Target: HNH domain-containing protein from Bifidobacterium, possibly a single domain of it.

Target sequence: MSRRKTDNPSKKTCDMVDSRDGYRCVRCGRSLYAVSGSRHHRMLRKQAPKSIKHNVENLILLCGSGDTGCHGYVHANPAESYGKGWMVKSYEIPASKPLLTFHGWVLLHHDGTMAPYRMEKS

Starting minibinder: MEYDDEDEEELIESIKYEFFELLEAKDIEMAFKLLEIDYEVFKENSDEEEAEKFKKIEEKILEEYLKKKFGQ

Co-folded model of the target and the binder:
């Protein structure tokens, strides 16, 4: 049995995330049939306890991988990403952290649904 | 479709960002609690060798804090 990074979300979880996000990058809206993408952990894999790490509300689709696309953008801009819910701090709760998508702000629920979230304007 | 995978530098920068942000907000107790929690979770997600490297990373973050606080 390999001891390398085999700790990935289940197929069921991946299917739920892909369906919830319409197989599009949540940040820019590009179809992941047209460009490569990744299932991004909002709370980073190494910071997230097992009870959160692979939950559907901790996972979002982003175009690119590594330092490319929106995935690369999110990791290169931590202040913006934490503020917009693309990243979630290790002491926060993903289902309670608003996420900015190309459709607007949402909350991602533990059951795989999502709902619009109204941010107060200042 | 790929699974995302943060590299060591991305992880370090995220931990430093959270730690120093809590310090700037004067939530000193939570800043140090963060490092304890992160280490325990990292051990859960890693083998012993990786956990030891992470502990050294946290020690360097604390050294940076002490230099800023006390000028040493």
């Amino acid at each position: 049995m390999s001891r390398r990074k085999t700790d990935n979300p289940s197929k069921k979880t991946c299917d739920m995330v892909d369906s919830r996000d319409g197989y599009r990058c949540v940040r820019c809206g590009r179809s992941l049939y047209a460009v490569s993408g990744s299932r991004h952990h909002r709370m980073l894999r190494k910071q997230a306890p097992k009870s959160i790490k692979h939950n559907v509300e901790n996972l979002i689709l982003l175009c690119g991988s590594g330092d490319t696309g929106c995935h690369g953008y999110v990791h290169a801009n931590p202040a913006e990403s934490y503020g917009k819910g693309w990243m979630v701090k290790s002491y926060e709760i993903p289902a309670s952290k608003p996420l900015l998508t190309f459709h607007g702000w949402v909350l991602l629920h533990h059951d795989g649904t999502m709902a619009p979230y109204r941010m107060e304007k200042s | 479709m790929e699974y995302d995978d943060e590299d060591e530098e991305e992880l370090i920068e995220s931990i430093k960002y959270e730690f120093f942000e809590l310090l700037e907000a004067k939530d000193i107790e939570m800043a140090f609690k963060l490092l304890e929690i992160d280490y325990e979770v990292f051990k859960e997600n890693s083998d012993e060798e990786e956990a030891e490297k992470f502990k050294k990373i946290e020690e360097k973050i604390l050294e940076e804090y002490l230099k800023k606080k006390f000028g040493q």

All structures and effects described here are computed predictions, and none has been confirmed by experiment.

## Trial 1

What happens when the binder has tryptophan in place of Glu6, alanine in place of Glu18 and valine in place of Leu22?

Result: Predicted affinity falls sharply, and the variant cannot be placed reliably. The binder's loop residue Glu6 normally hydrogen-bonds to the backbone of target Arg45 and Lys46. In helix 1, Glu18 bonds to target Gln47, Tyr82 and Ser90, which alanine's side chain cannot do. The starting design remains the best design so far.

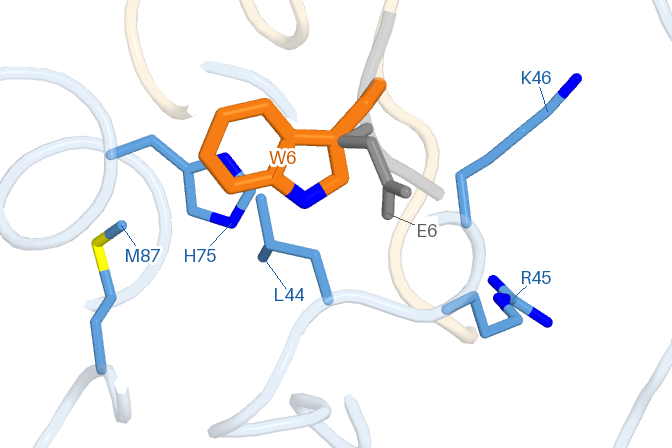
Tryptophan in place of Glu6 near target Leu44, Arg45 and Lys46, with the old side chain gray, the new one orange and target residues blue. Dashes in these pictures mark polar contacts in a single prediction; the text follows the consensus of the predictions, so the two can differ.

## Trial 2

How does the binder's opening loop respond to glutamine in place of Glu2, asparagine in place of Asp4 and glutamine in place of Glu6?

Result: Predicted binding is weaker. Gln2 keeps its predecessor's bonds, but Asn4 loses those to target Arg39, His40 and His41 while gaining one to Ser38. Gln6 releases the target backbone at Arg45 and Lys46. Removing negative charge may suit this basic surface poorly.

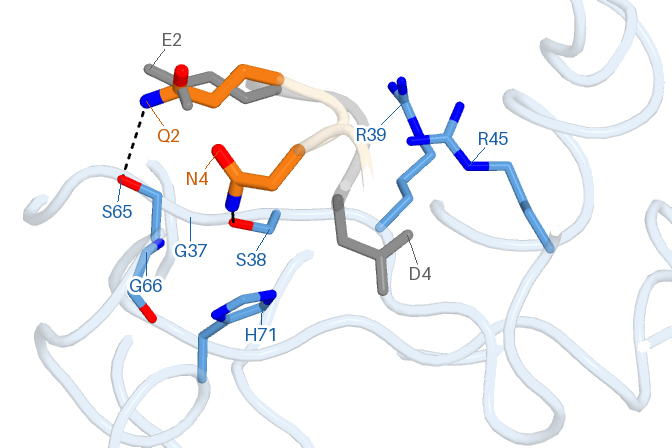
Asparagine in place of Asp4 and glutamine in place of Glu2, with target Ser38, Arg39 and Arg45.

## Trial 3

What follows from tyrosine in place of Glu18, leucine in place of Phe42 and glutamine in place of Glu50?

Result: The set is predicted to be strongly deleterious. No dependable pose emerges, but Glu18's hydrogen-bond network is probably disrupted. Target Lys46 also loses its aromatic neighbor, binder Phe42 in helix 2, and its salt-bridge partner, binder Glu50 in helix 3.

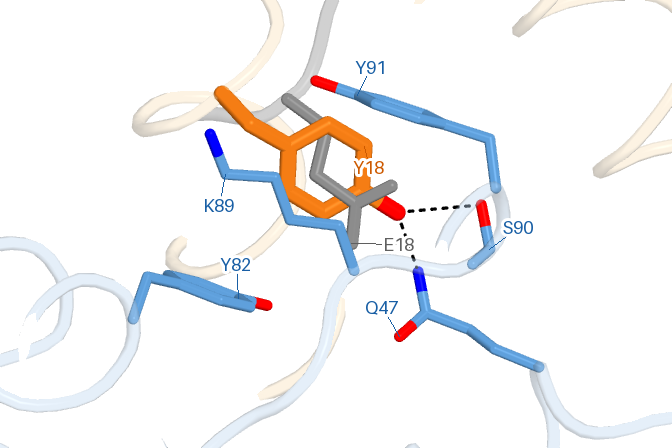
Tyrosine in place of Glu18, with target Gln47, Tyr82 and Ser90.

## Trial 4

How does the binder fare with phenylalanine in place of Leu11, leucine in place of Asn45 and valine in place of Ser46?

Result: It is predicted to bind more weakly, and its position is uncertain. Leu11 in helix 1 rests against target Lys46 and Gln47, where a ring may fit poorly. Asn45 in helix 2 bonds to target Lys53 and the backbone of Arg45 and Ala48, a role leucine cannot fill.

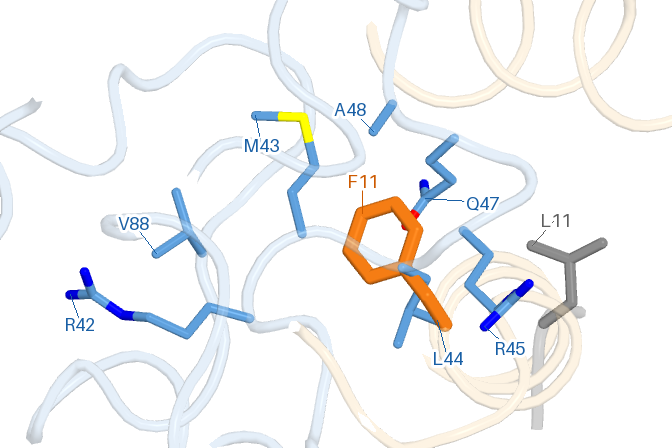
Phenylalanine in place of Leu11, overlaid on the earlier pose, near target Leu44, Arg45 and Gln47.

## Trial 5

What comes of tyrosine in place of Leu22, valine in place of Leu34 and isoleucine in place of Asn45?

Result: Predicted affinity falls, with no reliable pose. Binder Leu22 lies against target Tyr91, which Leu34 in helix 2 only grazes. Position 45 again loses its hydrogen-bonding amide, a plausible cause shared with trial 4.

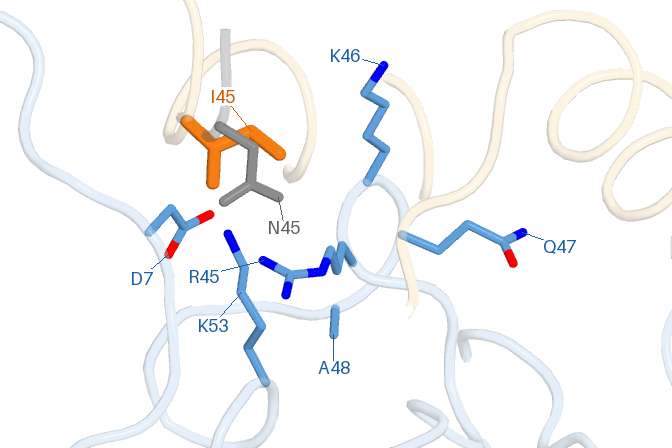
Isoleucine in place of Asn45, with target Arg45, Ala48 and Lys53.

## Trial 6

What is the effect of leucine in place of Glu2, tyrosine in place of Leu22 and aspartate in place of Glu44?

Result: The combination is predicted to be deleterious. Binder Tyr22 adds a hydrogen bond to target Tyr91, and Asp44 trades packing on target Lys50 for a backbone bond. However, Leu2 settles against target Tyr23 and Leu32, and the backbone pairing of binder positions 2 and 4 with the target strand at Gly37 and Arg39 disappears. That loss may outweigh the gains.

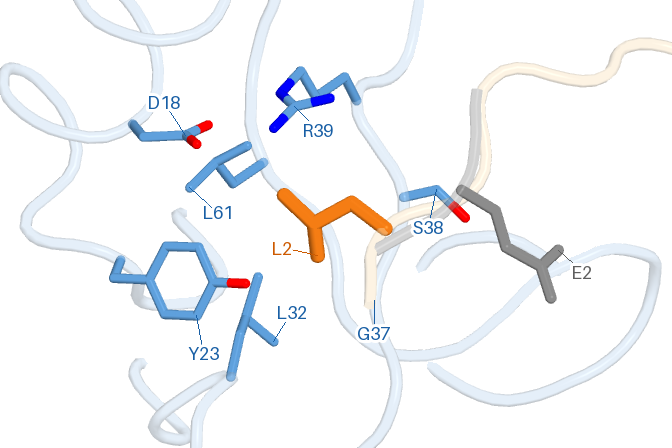
Leucine in place of Glu2, with target Tyr23, Leu32, Gly37 and Arg39.

## Trial 7

What happens with asparagine in place of Glu21, histidine in place of Leu22 and lysine in place of Glu50?

Result: Predicted binding is much weaker, and the placement is unreliable. Binder Glu21 in helix 1 can no longer form its salt bridge with target Lys89. A lysine at position 50 would probably repel target Lys46, which the glutamate attracts.

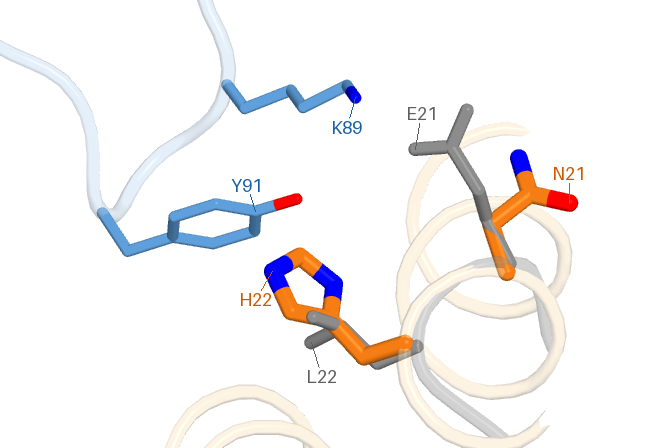
Asparagine in place of Glu21 and histidine in place of Leu22, overlaid on the earlier pose, with target Lys89 and Tyr91.

## Trial 8

How does the binder respond to glutamine in place of Glu21, glycine in place of Asp38 and methionine in place of Glu50?

Result: Predicted affinity falls, leaving the pose in doubt. The binder gives up the acids that pair with target Lys89 and Lys46. Glycine also removes Asp38's hydrogen bond to target Ser90 and may loosen helix 2.

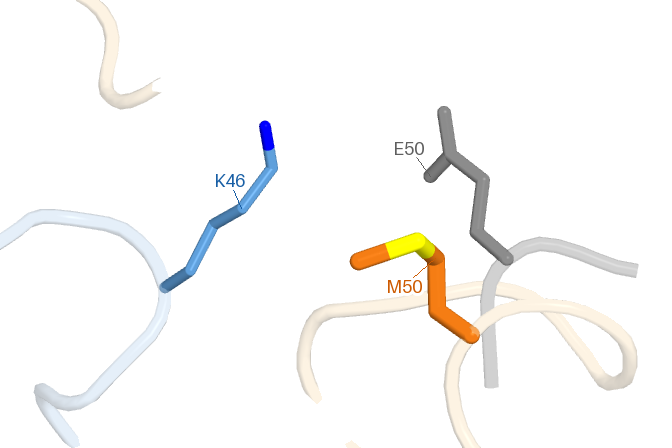
Methionine in place of Glu50, with target Lys46.

## Trial 9

What follows from tryptophan in place of Asp4, tryptophan in place of Val41 and glutamate in place of Phe42?

Result: The variant is predicted to bind far more weakly and finds no convincing pose. Binder Asp4 bonds to target His40 and His41, while Val41 in helix 2 fits against target Gln47, Ala48 and Pro49. Tryptophan may be too bulky for either site.

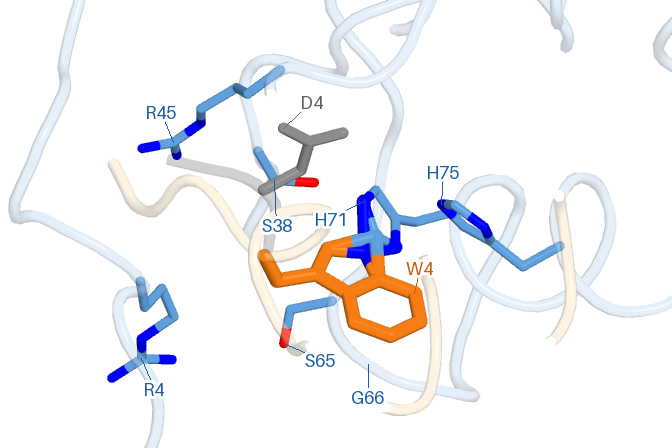
Tryptophan in place of Asp4, with target Arg45, His71 and His75.

## Trial 10

What comes of leucine in place of Met1, lysine in place of Glu2 and valine in place of Ile15?

Result: The substitutions are predicted to be neutral and are not carried forward. Binder Leu1 still covers target Tyr23, Leu32 and Leu61, and Val15 in helix 1 stays marginal. Lys2 loses the bond to target Ser65 but keeps the backbone pairing with Gly37 and Arg39, suggesting that this pairing matters more than charge here.

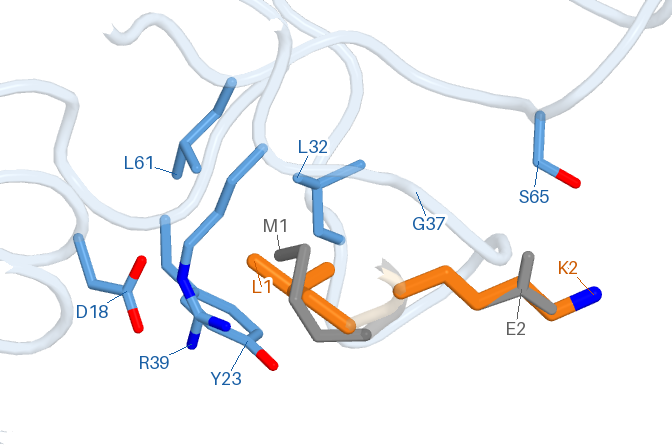
Leucine in place of Met1 and lysine in place of Glu2, with target Tyr23, Leu32, Arg39 and Leu61.

## Trial 11

What is the effect of serine in place of Asp4, threonine in place of Ile15 and glutamine in place of Glu21?

Result: Predicted affinity drops steeply, without a trustworthy pose. Serine may be too short to reproduce Asp4's bonds around target His40, and glutamine cannot form a salt bridge with target Lys89. Binder Ile15 only brushes target Gln47, making it a less obvious cause.

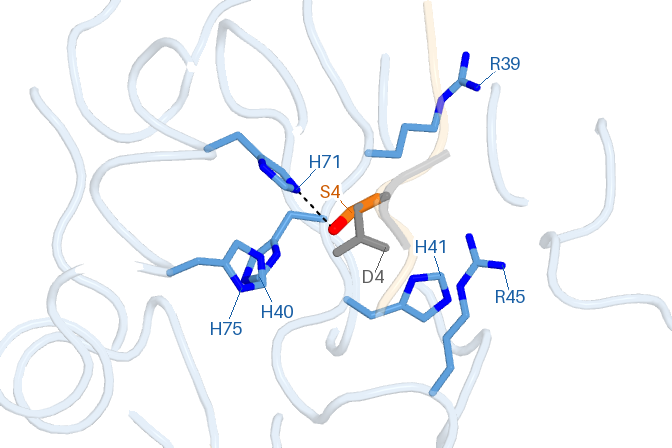
Serine in place of Asp4, with target Arg39, His40 and His41.

## Trial 12

How does the binder fare with glycine in place of Met1, aspartate in place of Glu2 and alanine in place of Ser14?

Result: These are predicted to be highly deleterious together, and the pose is unresolved. Unlike leucine, glycine has no side chain to cover target Tyr23, Leu32 and Leu61. Alanine also removes the hydroxyl with which Ser14, in helix 1, bonds to target Gln47 and Tyr82.

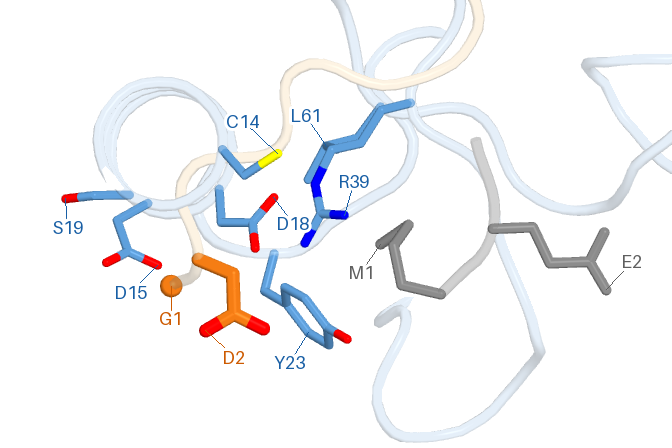
Glycine in place of Met1 and aspartate in place of Glu2, overlaid on the earlier pose, with target Tyr23, Arg39 and Leu61.

## Trial 13

What happens with serine in place of Asp4, leucine in place of Val41 and alanine in place of Phe42?

Result: Predicted binding is far weaker, with no dependable placement. Besides losing Asp4's carboxylate, the binder may be crowded against target Pro49 by the longer leucine. Alanine offers little to replace Phe42's packing on target Lys46.

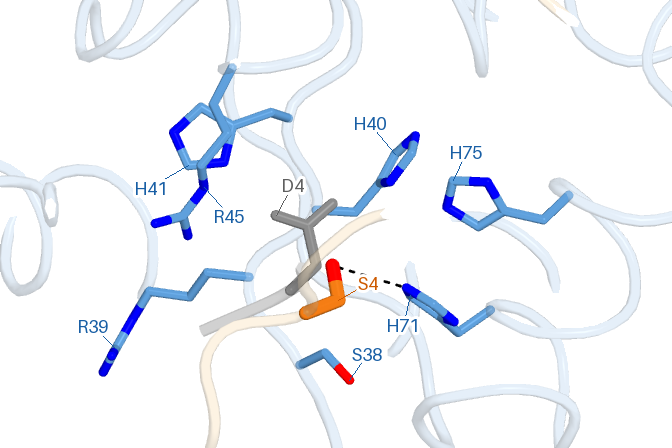
Serine in place of Asp4, with target His40, His41 and Arg45.

## Trial 14

What follows from phenylalanine in place of Tyr3, phenylalanine in place of Glu6 and tyrosine in place of Asn45?

Result: The binder is predicted to bind more weakly, and its pose is doubtful. Position 3 keeps a ring that could still meet target Pro9. The other rings replace Glu6 and Asn45, both bonded to the backbone of target Arg45, and seem likelier causes.

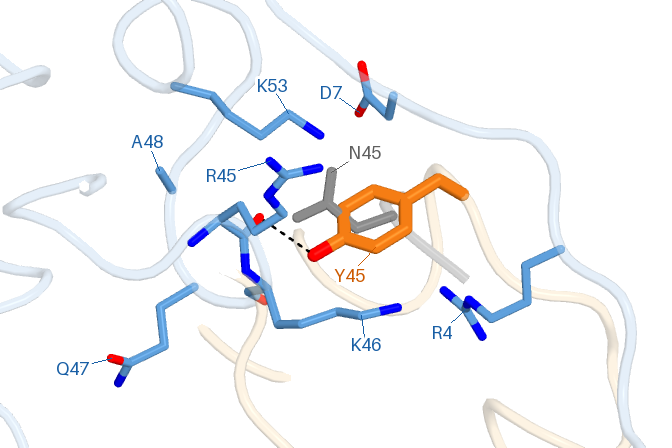
Tyrosine in place of Asn45, with target Arg45, Ala48 and Lys53.

## Trial 15

What comes of glutamate in place of Asp7, asparagine in place of Asp38 and threonine in place of Val41?

Result: Predicted affinity rises, making this the best design so far. Binder Asn38 keeps the bond to target Ser90 and adds one to Gln47, plausibly because an amide can donate as well as accept. Thr41, about the size of valine, preserves the packing on target Gln47, Ala48 and Pro49. Loop residue Glu7 makes no lasting contact, and binder Glu18 loses its bond to target Tyr82.

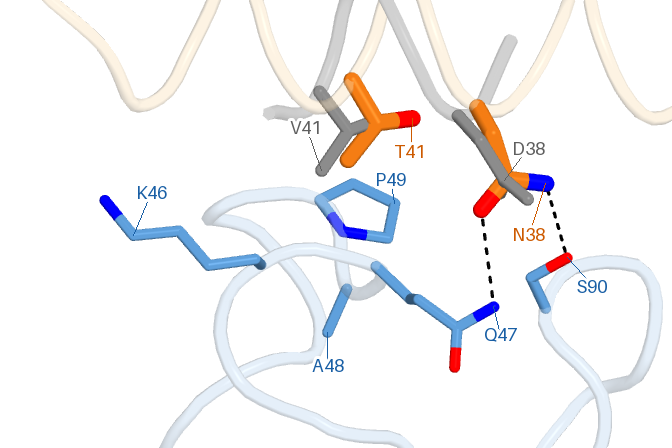
Threonine in place of Val41 and asparagine in place of Asp38, with target Gln47, Pro49 and Ser90.

## Trial 16

What is the effect of glutamine in place of Glu10, alanine in place of Ser14 and tyrosine in place of Phe42?

Result: The set is predicted to be beneficial and joins the best design so far. Binder Gln10 in helix 1 still rests on target His75, and Tyr42 on target Lys46. Ala14 gives up serine's hydrogen bonds, while Glu18 regains its bond to target Tyr82. Alanine may also steady the helix. Its acceptance here points toward positions 1 and 2 as the trouble in trial 12.

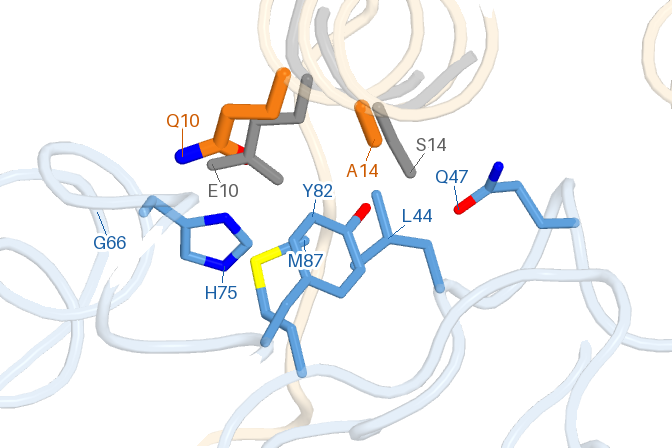
Alanine in place of Ser14 and glutamine in place of Glu10, with target Gln47, His75 and Tyr82.

## Trial 17

How does the binder respond to arginine in place of Tyr17, arginine in place of Tyr42 and glutamine in place of Glu44?

Result: Predicted binding is much weaker, and the substitutions are dropped. The binder shifts, and none of the new residues holds a stable contact. Lost are Tyr17's packing from helix 1 on target Pro78, Ala79 and Tyr82, Tyr42's on Lys46, and Glu44's on Lys50. Added positive charge probably suits this lysine-rich face poorly.

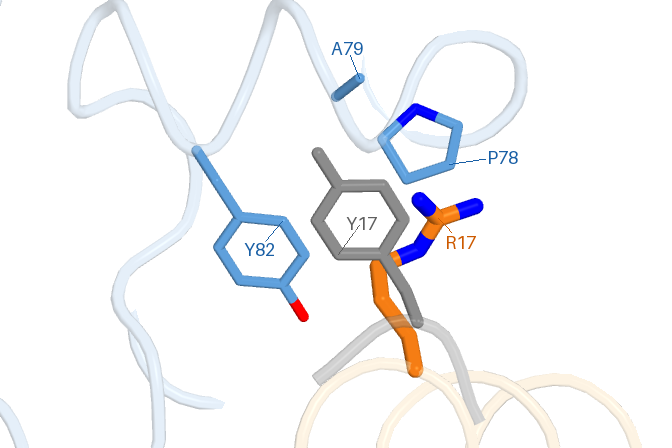
Arginine in place of Tyr17, with target Pro78, Ala79 and Tyr82.

## Trial 18

What happens with lysine in place of Met30, glutamate in place of Tyr39 and tryptophan in place of Phe54?

Result: The variant is predicted to bind more tightly and becomes the best design so far. Binder Lys30 in helix 2 lies against target Tyr91 as methionine does. Positions 39 and 54 make no persistent target contact before or after, so any effect is probably indirect. Binder Thr41 now hydrogen-bonds to the backbone of target Lys46 and Gln47, and Ile15 packs against Gln47, hinting at a closer fit.

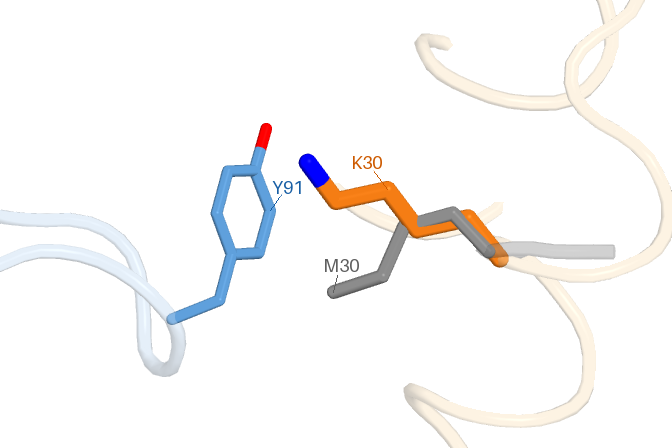
Lysine in place of Met30, with target Tyr91.

## The overall best design

The overall best design carries the substitutions of trials 15, 16 and 18. It is predicted to bind far more tightly than the start, with a confidently modelled interface.

Final sequence: MEYDDEEEEQLIEAIKYEFFELLEAKDIEKAFKLLEINEETYKENSDEEEAEKWKKIEEKILEEYLKKKFGQ

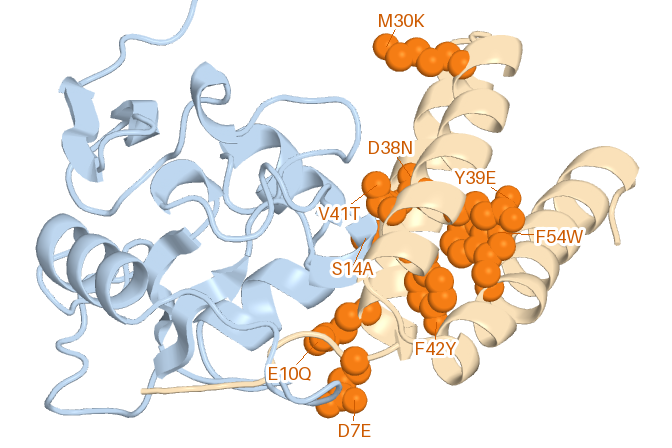
The final complex, with the target pale blue, the binder pale orange and side chains that differ from the start as orange spheres.

## What the predictions favor

Because substitutions come in groups, each preference is an inference. Around target Arg45 to Pro49, the predictions favor polar binder side chains that bond to the exposed backbone: Glu6, Thr41 and Asn45. Target Lys46 pairs well with an aromatic residue at binder position 42 and an acid at 50, with Leu11 alongside.

Binder Glu18 and Asn38 supply hydrogen bonds to target Gln47 and Ser90, and Glu21 balances target Lys89. Packing comes from methionine or leucine at position 1 against target Tyr23, Leu32 and Leu61, from Tyr17 against target Pro78 to Tyr82, and from Leu22, Lys30 and Leu34 around target Tyr91. Asp4 seems worth keeping, since every variant replacing it is predicted to be weaker, although its starting contacts are not among those of the final interface.

The predictions disfavor larger side chains at binder position 41, hydrophobic or aromatic ones at 6 and 45, glycine at 1, positive charge near target Lys46, and removal of the acids at 18, 21 and 50.